# Tuning a nanobody against ferrous iron transport protein A

The target, ferrous iron transport protein A from Allomuricauda: MATVADLTQGQKGIIKDFAEHVLPIKLLELGCLPGNSIELIQVAPLNDPIYINLSGSHIAIRRSLAELIELDIIEETQAL

The starting binder, a nanobody: QVQLAESGGGLVQPGGSLRLSCSASGGDFDDLSFGWYRQAPGKQRELVASIEDAETGKTNYADSVKGRFTISRDNVEKRVYLEMNNLKPEDTAVYYCNALDLFNEYWGQGTQVTVSS

Folding the sequences together gives this model.
Amino acid sequence: MATVADLTQGQKGIIKDFAEHVLPIKLLELGCLPGNSIELIQVAPLNDPIYINLSGSHIAIRRSLAELIELDIIEETQAL
Amino acid sequence: QVQLAESGGGLVQPGGSLRLSCSASGGDFDDLSFGWYRQAPGKQRELVASIEDAETGKTNYADSVKGRFTISRDNVEKRVYLEMNNLKPEDTAVYYCNALDLFNEYWGQGTQVTVSS
Repeated sequence: MATVADLTQGQKGIIKDFAEHVLPIKLLELGCLPGNSIELIQVAPLNDPIYINLSGSHIAIRRSLAELIELDIIEETQAL
Repeated sequence: QVQLAESGGGLVQPGGSLRLSCSASGGDFDDLSFGWYRQAPGKQRELVASIEDAETGKTNYADSVKGRFTISRDNVEKRVYLEMNNLKPEDTAVYYCNALDLFNEYWGQGTQVTVSS
């Protein structure tokens, strides 16, 4: 199972699912919903928090929260 | 702007207990995720416990402190606590309160915990 915590810098994924009622509602309101994309901007030097691009918003979340957001990771080797 | 202030540090013998407190002001306390980090001499600062916003309330702990440390939040008094039990010499560190509001990260000044005979 891949999650936001499994992304590397610049890598993107499509949100699949997350454990019901475990995410802050403000995160849901920013578009952390199945079908939307997340890009990892960077992981802080201390391996927490994780900085992501969510629907144009650059936000910081804890790694433990990132582990709850399942993704289909987008492969970079797409054909022309 | 969120302002964080830690207290409760001190000198304690191995096996002892301390409770750290972090007061938070200048933001919407209920929307903040909090963490306690520590930095031992010669080591990198590490997250030891976190608690999500007031609605979600989910906690998480580093393996090295599970079962010994408890993070909690008092949403009325706008404080976050780290209850530390069965303290060991390797828990000696400066402990920092940390907060996230989805856009910014905030830090306190740190409080020293020393576990020694």

Numbering is sequential along each chain, not by an antibody scheme. The binder meets the target at a loop and helix around Pro24 and Lys26, a loop from Leu46 to Pro49, a strand from Ile59 leading to Arg62, and a helix bearing Ser64 and Leu68. All structures and binding changes here are computed, not measured.

Each variant is built on the running best, initially the starting binder.

## K58W+A99W

Problem: The binder's Lys58 (CDR2) rests on target Leu68, and its Ala99 (CDR3) grazes target Arg62. Does K58W+A99W hurt predicted binding?

Solution: Yes, it does, and the pair is dropped. The tryptophans merely repeat the old contacts, so the cause is unclear and neither can be singled out.

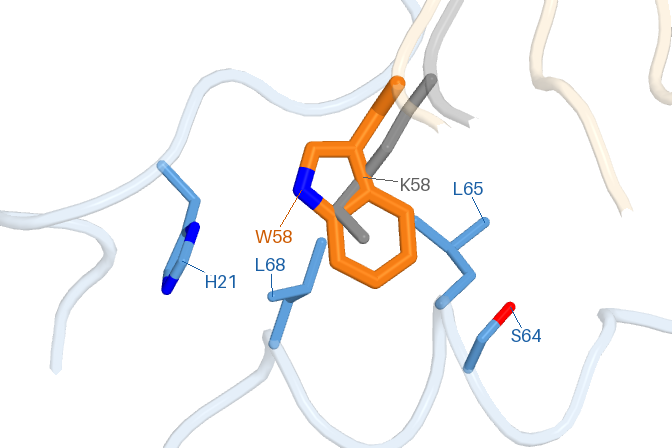
K58W near target Ser64, Leu65 and Leu68, with the old side chain gray, the new one orange and target residues blue. Throughout, dashed lines are the polar contacts of just the one model drawn; only those that persist from model to model count as bonds in the text.

## D31W

Problem: The binder's Asp31 (CDR1) forms a salt bridge with target Lys26. Does D31W give better predicted affinity than the running best has?

Solution: No, about equal, so Asp31 stays. Tryptophan lies against target Ile25 and Lys26, perhaps making up in packing for the lost charge pair.

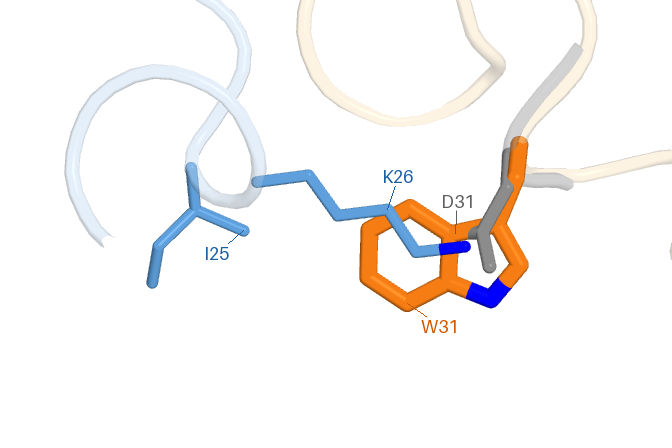
D31W beside target Ile25 and Lys26.

## G35P+D53A

Problem: The binder's Gly35 (CDR1) skims target Arg62, and its Asp53 (CDR2) leans on target Pro24. Any predicted benefit from G35P+D53A?

Solution: None. The pair is a severe liability and is dropped. The model cannot place the binder reliably. Proline may distort the backbone, though its effect is not separated from alanine's.

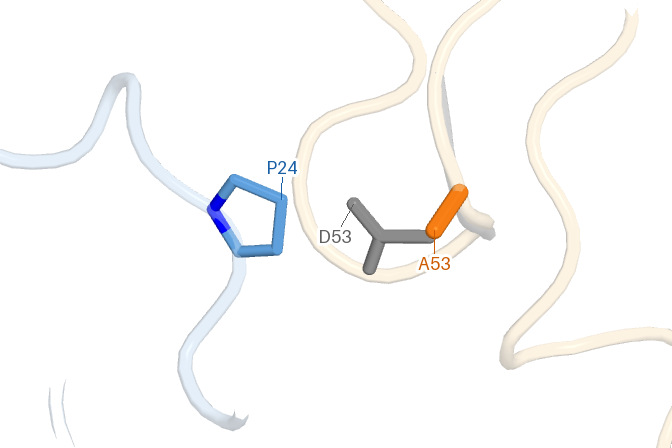
D53A near target Pro24, with the variant laid onto the earlier design's pose.

## D53R+E105V

Problem: The binder's Asp53 touches target Pro24, and its Glu105 (CDR3) touches target Pro49. Is D53R+E105V predicted to harm or help the complex?

Solution: It is harmful, and is dropped. Arginine still meets Pro24, but valine hardly reaches Pro49. Binder Tyr37 gains a hydrogen bond to target Arg62, while binder Asp31 loses packing on target Lys26. Adding positive charge near this basic site may be costly, but either mutation could be responsible.

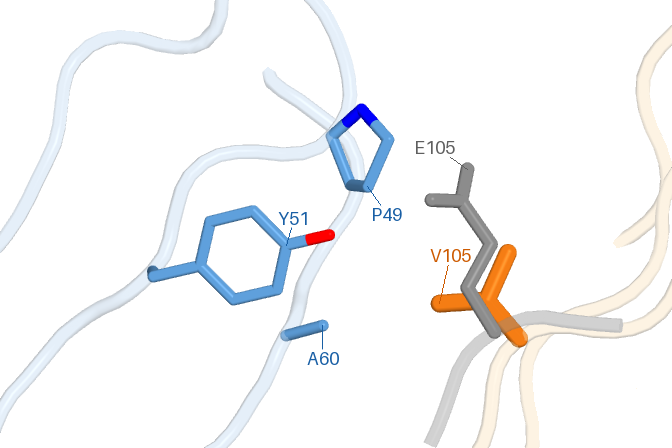
E105V near target Pro49, Tyr51 and Ala60.

## S50W

Problem: The binder's Ser50 (CDR2) brushes target Arg62 and Ser64. Is the binder predicted to be worse after S50W?

Solution: Yes, far worse, so Ser50 stays. No convincing complex emerges, probably because the large indole ring has no room beside Arg62.

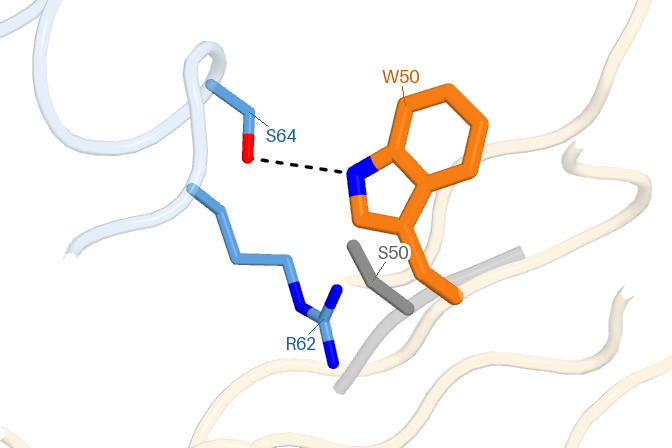
S50W near target Arg62 and Ser64.

## D53E

Problem: The binder's Asp53 sits against target Pro24. Does lengthening it with D53E hurt predicted binding?

Solution: No, binding is essentially unchanged, and Asp53 stays. Glutamate keeps the Pro24 contact. Binder Glu55 settles against target Pro24 and Ile25, hydrogen bonding to the latter's backbone, while binder Thr56 leaves target Val22. These shifts may cancel.

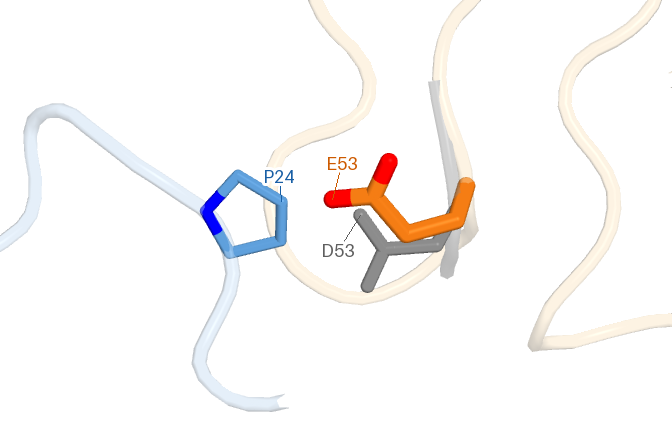
D53E beside target Pro24.

## E52D+L100F

Problem: The binder's Glu52 (CDR2) lightly touches target Pro24, Arg62, Ser64 and Leu65. Its Leu100 (CDR3) nestles among target Pro49, Ala60, Ile61 and Arg62. Does E52D+L100F improve predicted affinity?

Solution: No, affinity is far poorer, and the pair is dropped. The binder finds no dependable position. Phenylalanine may crowd leucine's niche, but the shorter acid could also contribute.

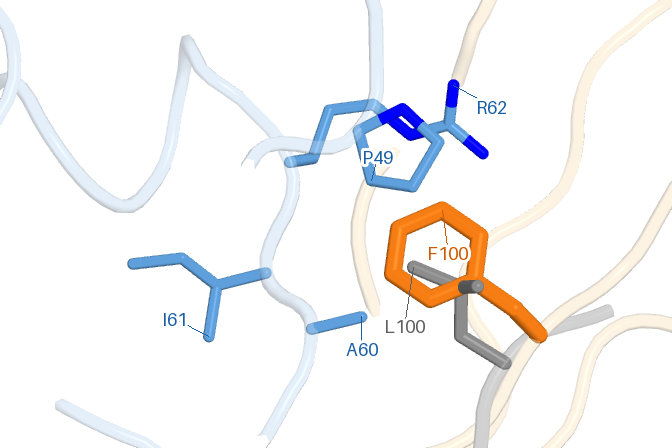
L100F among target Pro49, Ala60, Ile61 and Arg62.

## L100Y

Problem: The binder's Leu100 fills the space between target Pro49 and the Ala60 to Arg62 stretch. Any predicted benefit from L100Y alone?

Solution: None. It is a major liability, so Leu100 stays. The model gives no trustworthy complex, suggesting that a rigid aromatic ring fits poorly here.

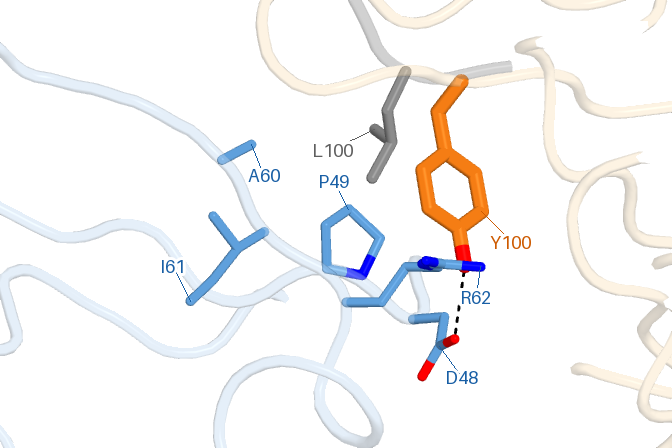
L100Y among target Asp48, Pro49, Ala60, Ile61 and Arg62.

## N98Y

Problem: The binder's Asn98 (CDR3) hydrogen bonds to target Arg62. Is N98Y predicted to harm or help the complex?

Solution: It is very harmful, so Asn98 stays. Docking becomes uncertain. Tyrosine likely both removes a well-placed acceptor and crowds the arginine.

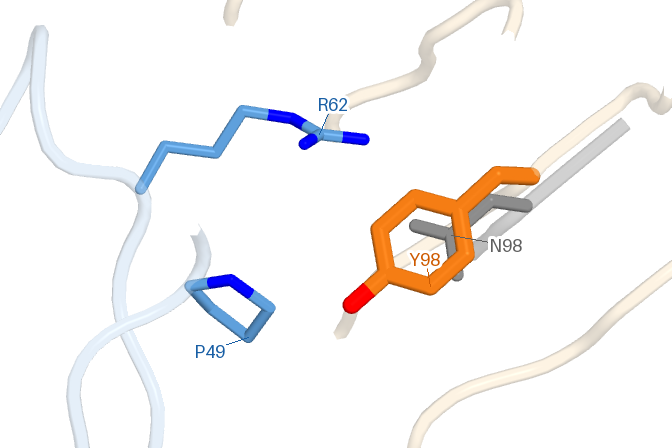
N98Y near target Pro49 and Arg62.

## L102D

Problem: The binder's Leu102 (CDR3) lies on target Lys26, and its backbone hydrogen bonds to that of target Ala60. Is the binder predicted to be worse after L102D?

Solution: No, it binds about the same, and Leu102 stays. Aspartate keeps the backbone bond and forms a salt bridge with Lys26. That gain may be offset as binder Asp31, Asp53 and Phe103 lose packing on target Lys26, Pro24 and Ile59, respectively.

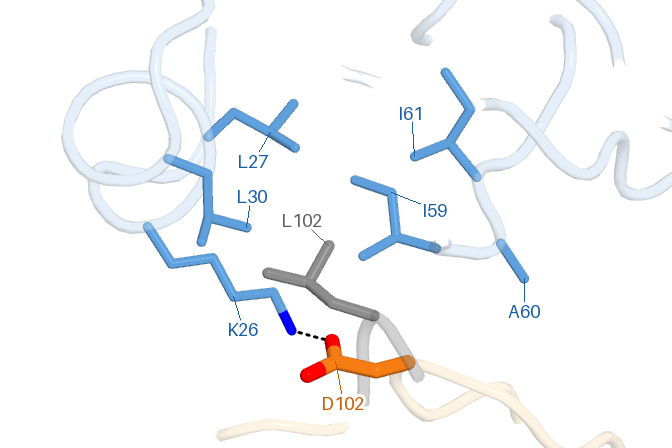
L102D near target Lys26, Leu27, Leu30 and Ala60.

## E55Y

Problem: The binder's Glu55 (CDR2) only just reaches target Ile25. Does E55Y hurt predicted binding?

Solution: No, binding is essentially unchanged, and Glu55 stays. Tyrosine makes no lasting contact, probably because it sits at the rim. Elsewhere, binder Gln44 gains a hydrogen bond to the backbone of target Pro45.

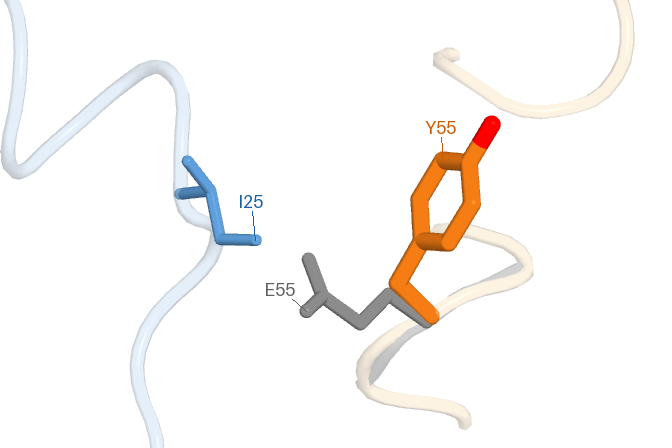
E55Y near target Ile25.

## E52I

Problem: The binder's Glu52 hovers by target Pro24, Arg62, Ser64 and Leu65. Does E52I give better predicted affinity than the running best has?

Solution: No, poorer, so Glu52 stays. Isoleucine presses on Arg62 and Leu65, and binder Leu102 reaches target Ile59, while binder Thr56 leaves target Val22. Removing a negative charge near Arg62 may outweigh the new packing.

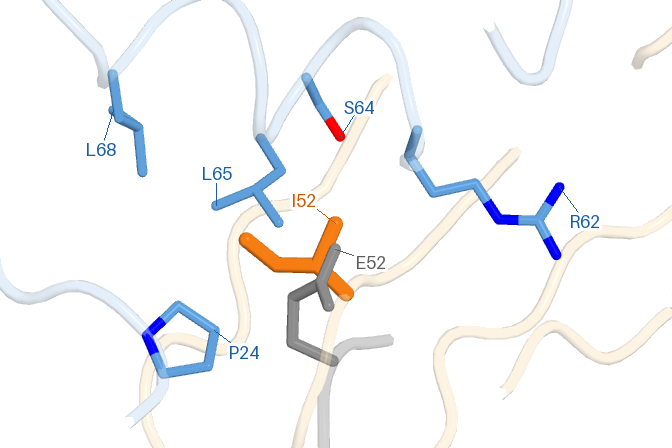
E52I among target Pro24, Arg62, Ser64 and Leu65.

## D53E+L102Q

Problem: The binder's Asp53 meets target Pro24, while its Leu102 meets target Lys26 and bonds to the Ala60 backbone. Any predicted benefit from D53E+L102Q?

Solution: None. The pair is a liability and is dropped, although those contacts survive and binder Glu55 and Thr56 gain others at target Ile25 and Pro24. Since D53E alone is neutral, suspicion falls on glutamine, which offers neither leucine's hydrophobicity nor aspartate's charge.

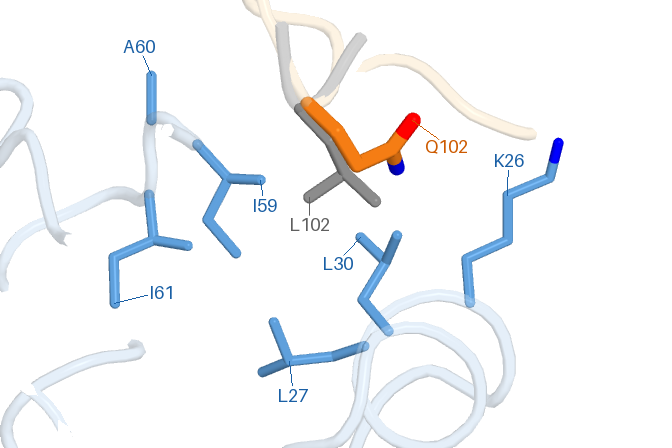
L102Q near target Lys26, Leu27, Leu30 and Ala60.

## E52W

Problem: The binder's Glu52 makes only glancing contact around target Arg62 and Leu65. Is E52W predicted to harm or help the complex?

Solution: It is harmful, so Glu52 stays. Tryptophan covers target Pro24, Ser64, Leu65 and Leu68 and hydrogen bonds to Ser64, while binder Thr56 again leaves target Val22. As with isoleucine, extra contact seemingly cannot replace the acid.

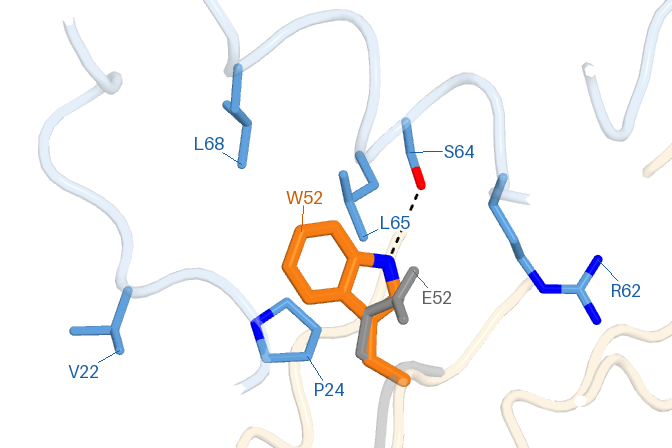
E52W among target Pro24, Arg62, Ser64, Leu65 and Leu68.

## D31W+N98F

Problem: The binder's Asp31 pairs with target Lys26, and its Asn98 bonds to target Arg62. Is the binder predicted to be worse after D31W+N98F?

Solution: Yes, far worse, and the pair is dropped. No reliable arrangement appears. D31W alone is neutral and N98Y is very damaging, so the ring at 98 is the likely cause.

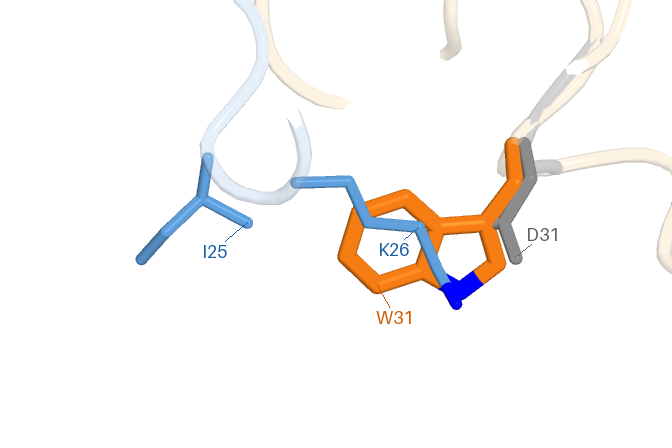
D31W near target Ile25 and Lys26, with the variant laid onto the earlier design's pose.

## L102Y

Problem: The binder's Leu102 rests on target Lys26 and shares a backbone bond with target Ala60. Does L102Y hurt predicted binding?

Solution: No, it helps, and this variant becomes the running best. Tyrosine keeps both contacts and extends to target Leu27, Leu30, Ile59 and Ile61. Binder Gln44, Glu55 and Thr56 also gain contacts, while binder Asp31 loses its salt bridge. Covering this hydrophobic patch probably more than repays that loss.

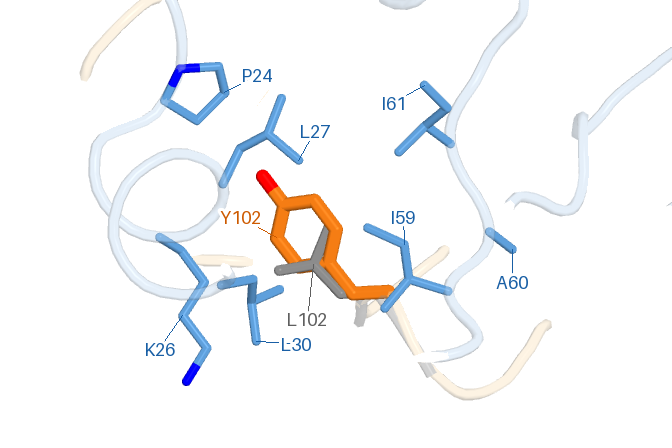
L102Y among target Lys26, Leu27, Leu30, Ile59 and Ile61.

## L100I+Y102M

Problem: The binder's Leu100 now touches target Pro49, Ile61 and Arg62, and its Tyr102 spans the patch from target Lys26 to Ile61. Does L100I+Y102M improve predicted affinity?

Solution: No, affinity is poorer, and the pair is dropped. Isoleucine loses Ile61. Methionine keeps the backbone bond and touches target Pro24, Lys26 and Leu27, but misses Leu30, Ile59 and Ile61. Reduced packing at either position could explain the decline.

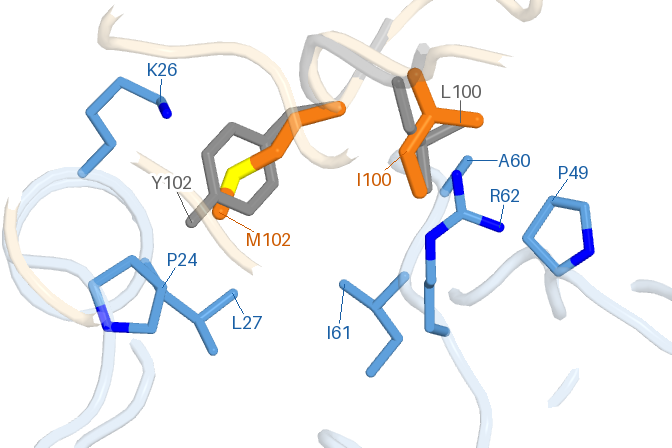
L100I+Y102M near target Pro24, Lys26, Leu27, Pro49, Ile61 and Arg62.

## L100F+Y102M

Problem: The binder's Leu100 and Tyr102 both reach target Ile61, flanked by target Arg62 and Lys26. Any predicted benefit from L100F+Y102M?

Solution: None. The pair is a severe liability and is dropped. Phenylalanine touches target Pro49, Ala60 and Arg62, but neither new residue holds Ile61. Binder Asp31 regains its salt bridge, while binder Glu105 leaves Pro49. Only position 100 differs from the previous variant, so phenylalanine appears to fit worse than isoleucine.

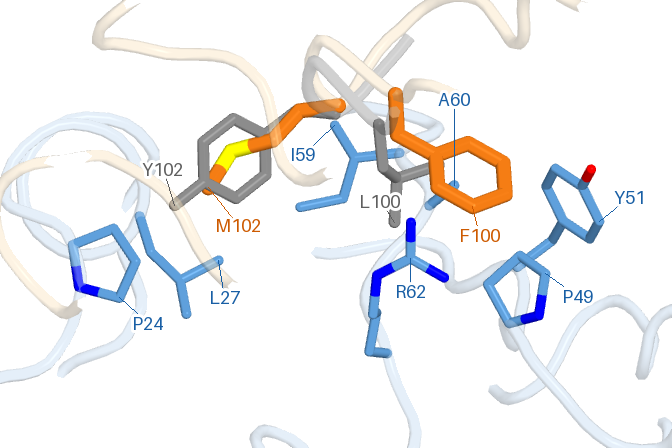
L100F+Y102M near target Pro24, Leu27, Pro49, Ile59, Ala60 and Arg62.

## D53V+F103Y

Problem: The binder's Asp53 touches target Pro24, and its Phe103 (CDR3) touches target Ile59. Is D53V+F103Y predicted to harm or help the complex?

Solution: It is helpful, and this variant becomes the running best. Both contacts persist. Binder Glu55 gains packing on Pro24 and a hydrogen bond to the backbone of target Ile25, while binder Tyr102 lets go of target Leu27 and Leu30. Valine may suit the nonpolar proline ring, but neither mutation can take sole credit.

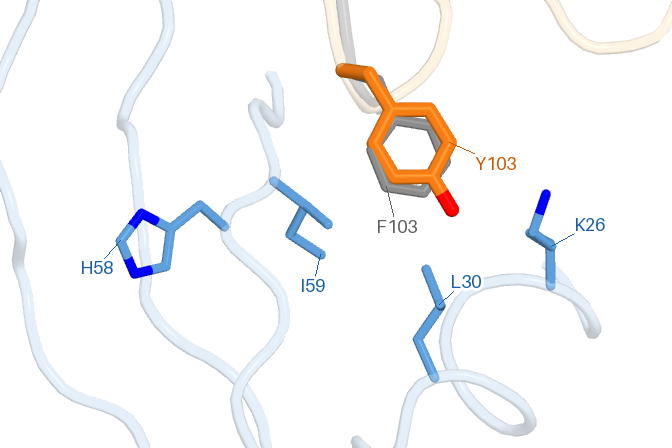
F103Y near target Lys26, Leu30, His58 and Ile59.

## What this target wants from a binder

The best design overall carries D53V+L102Y+F103Y: QVQLAESGGGLVQPGGSLRLSCSASGGDFDDLSFGWYRQAPGKQRELVASIEVAETGKTNYADSVKGRFTISRDNVEKRVYLEMNNLKPEDTAVYYCNALDYYNEYWGQGTQVTVSS

It is predicted to bind better than the start, with moderate confidence in the modelled interface.

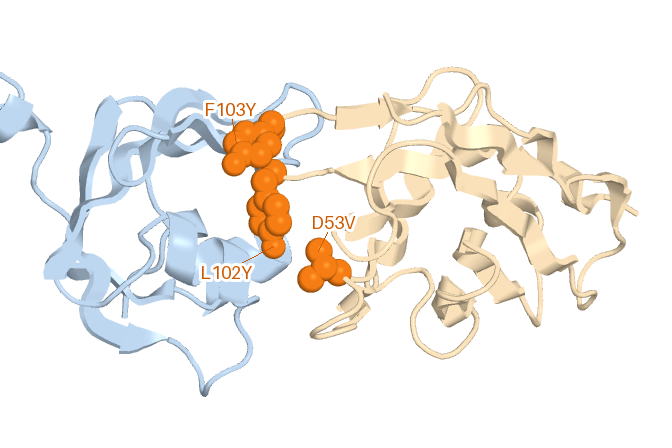
The final complex, with the target pale blue, the binder pale orange and side chains that differ from the start as orange spheres.

Around target Arg62, the predictions favor compact polar partners and an acid: binder Ser33 and Asn98 for hydrogen bonds, with Ser50 and Glu52 nearby. They favor leucine at binder position 100, between target Pro49 and Ile61, and tyrosine at 102, against target Lys26 and Ile61 with its backbone bonded to Ala60. Binder Val53 on target Pro24 and Tyr103 on target Ile59 are supported as a pair. Framework residues Tyr37, Gln44, Arg45, Leu47 and Trp107 hold the target's Leu46 to Asp48 loop, though none is varied here.

The predictions argue against aromatic rings at binder positions 50, 98 and 100, and against trading Glu52 for a hydrophobic residue. Positions 31 and 55 tolerate the aromatics tried but gain nothing from them. Here, more contact does not by itself mean better predicted binding.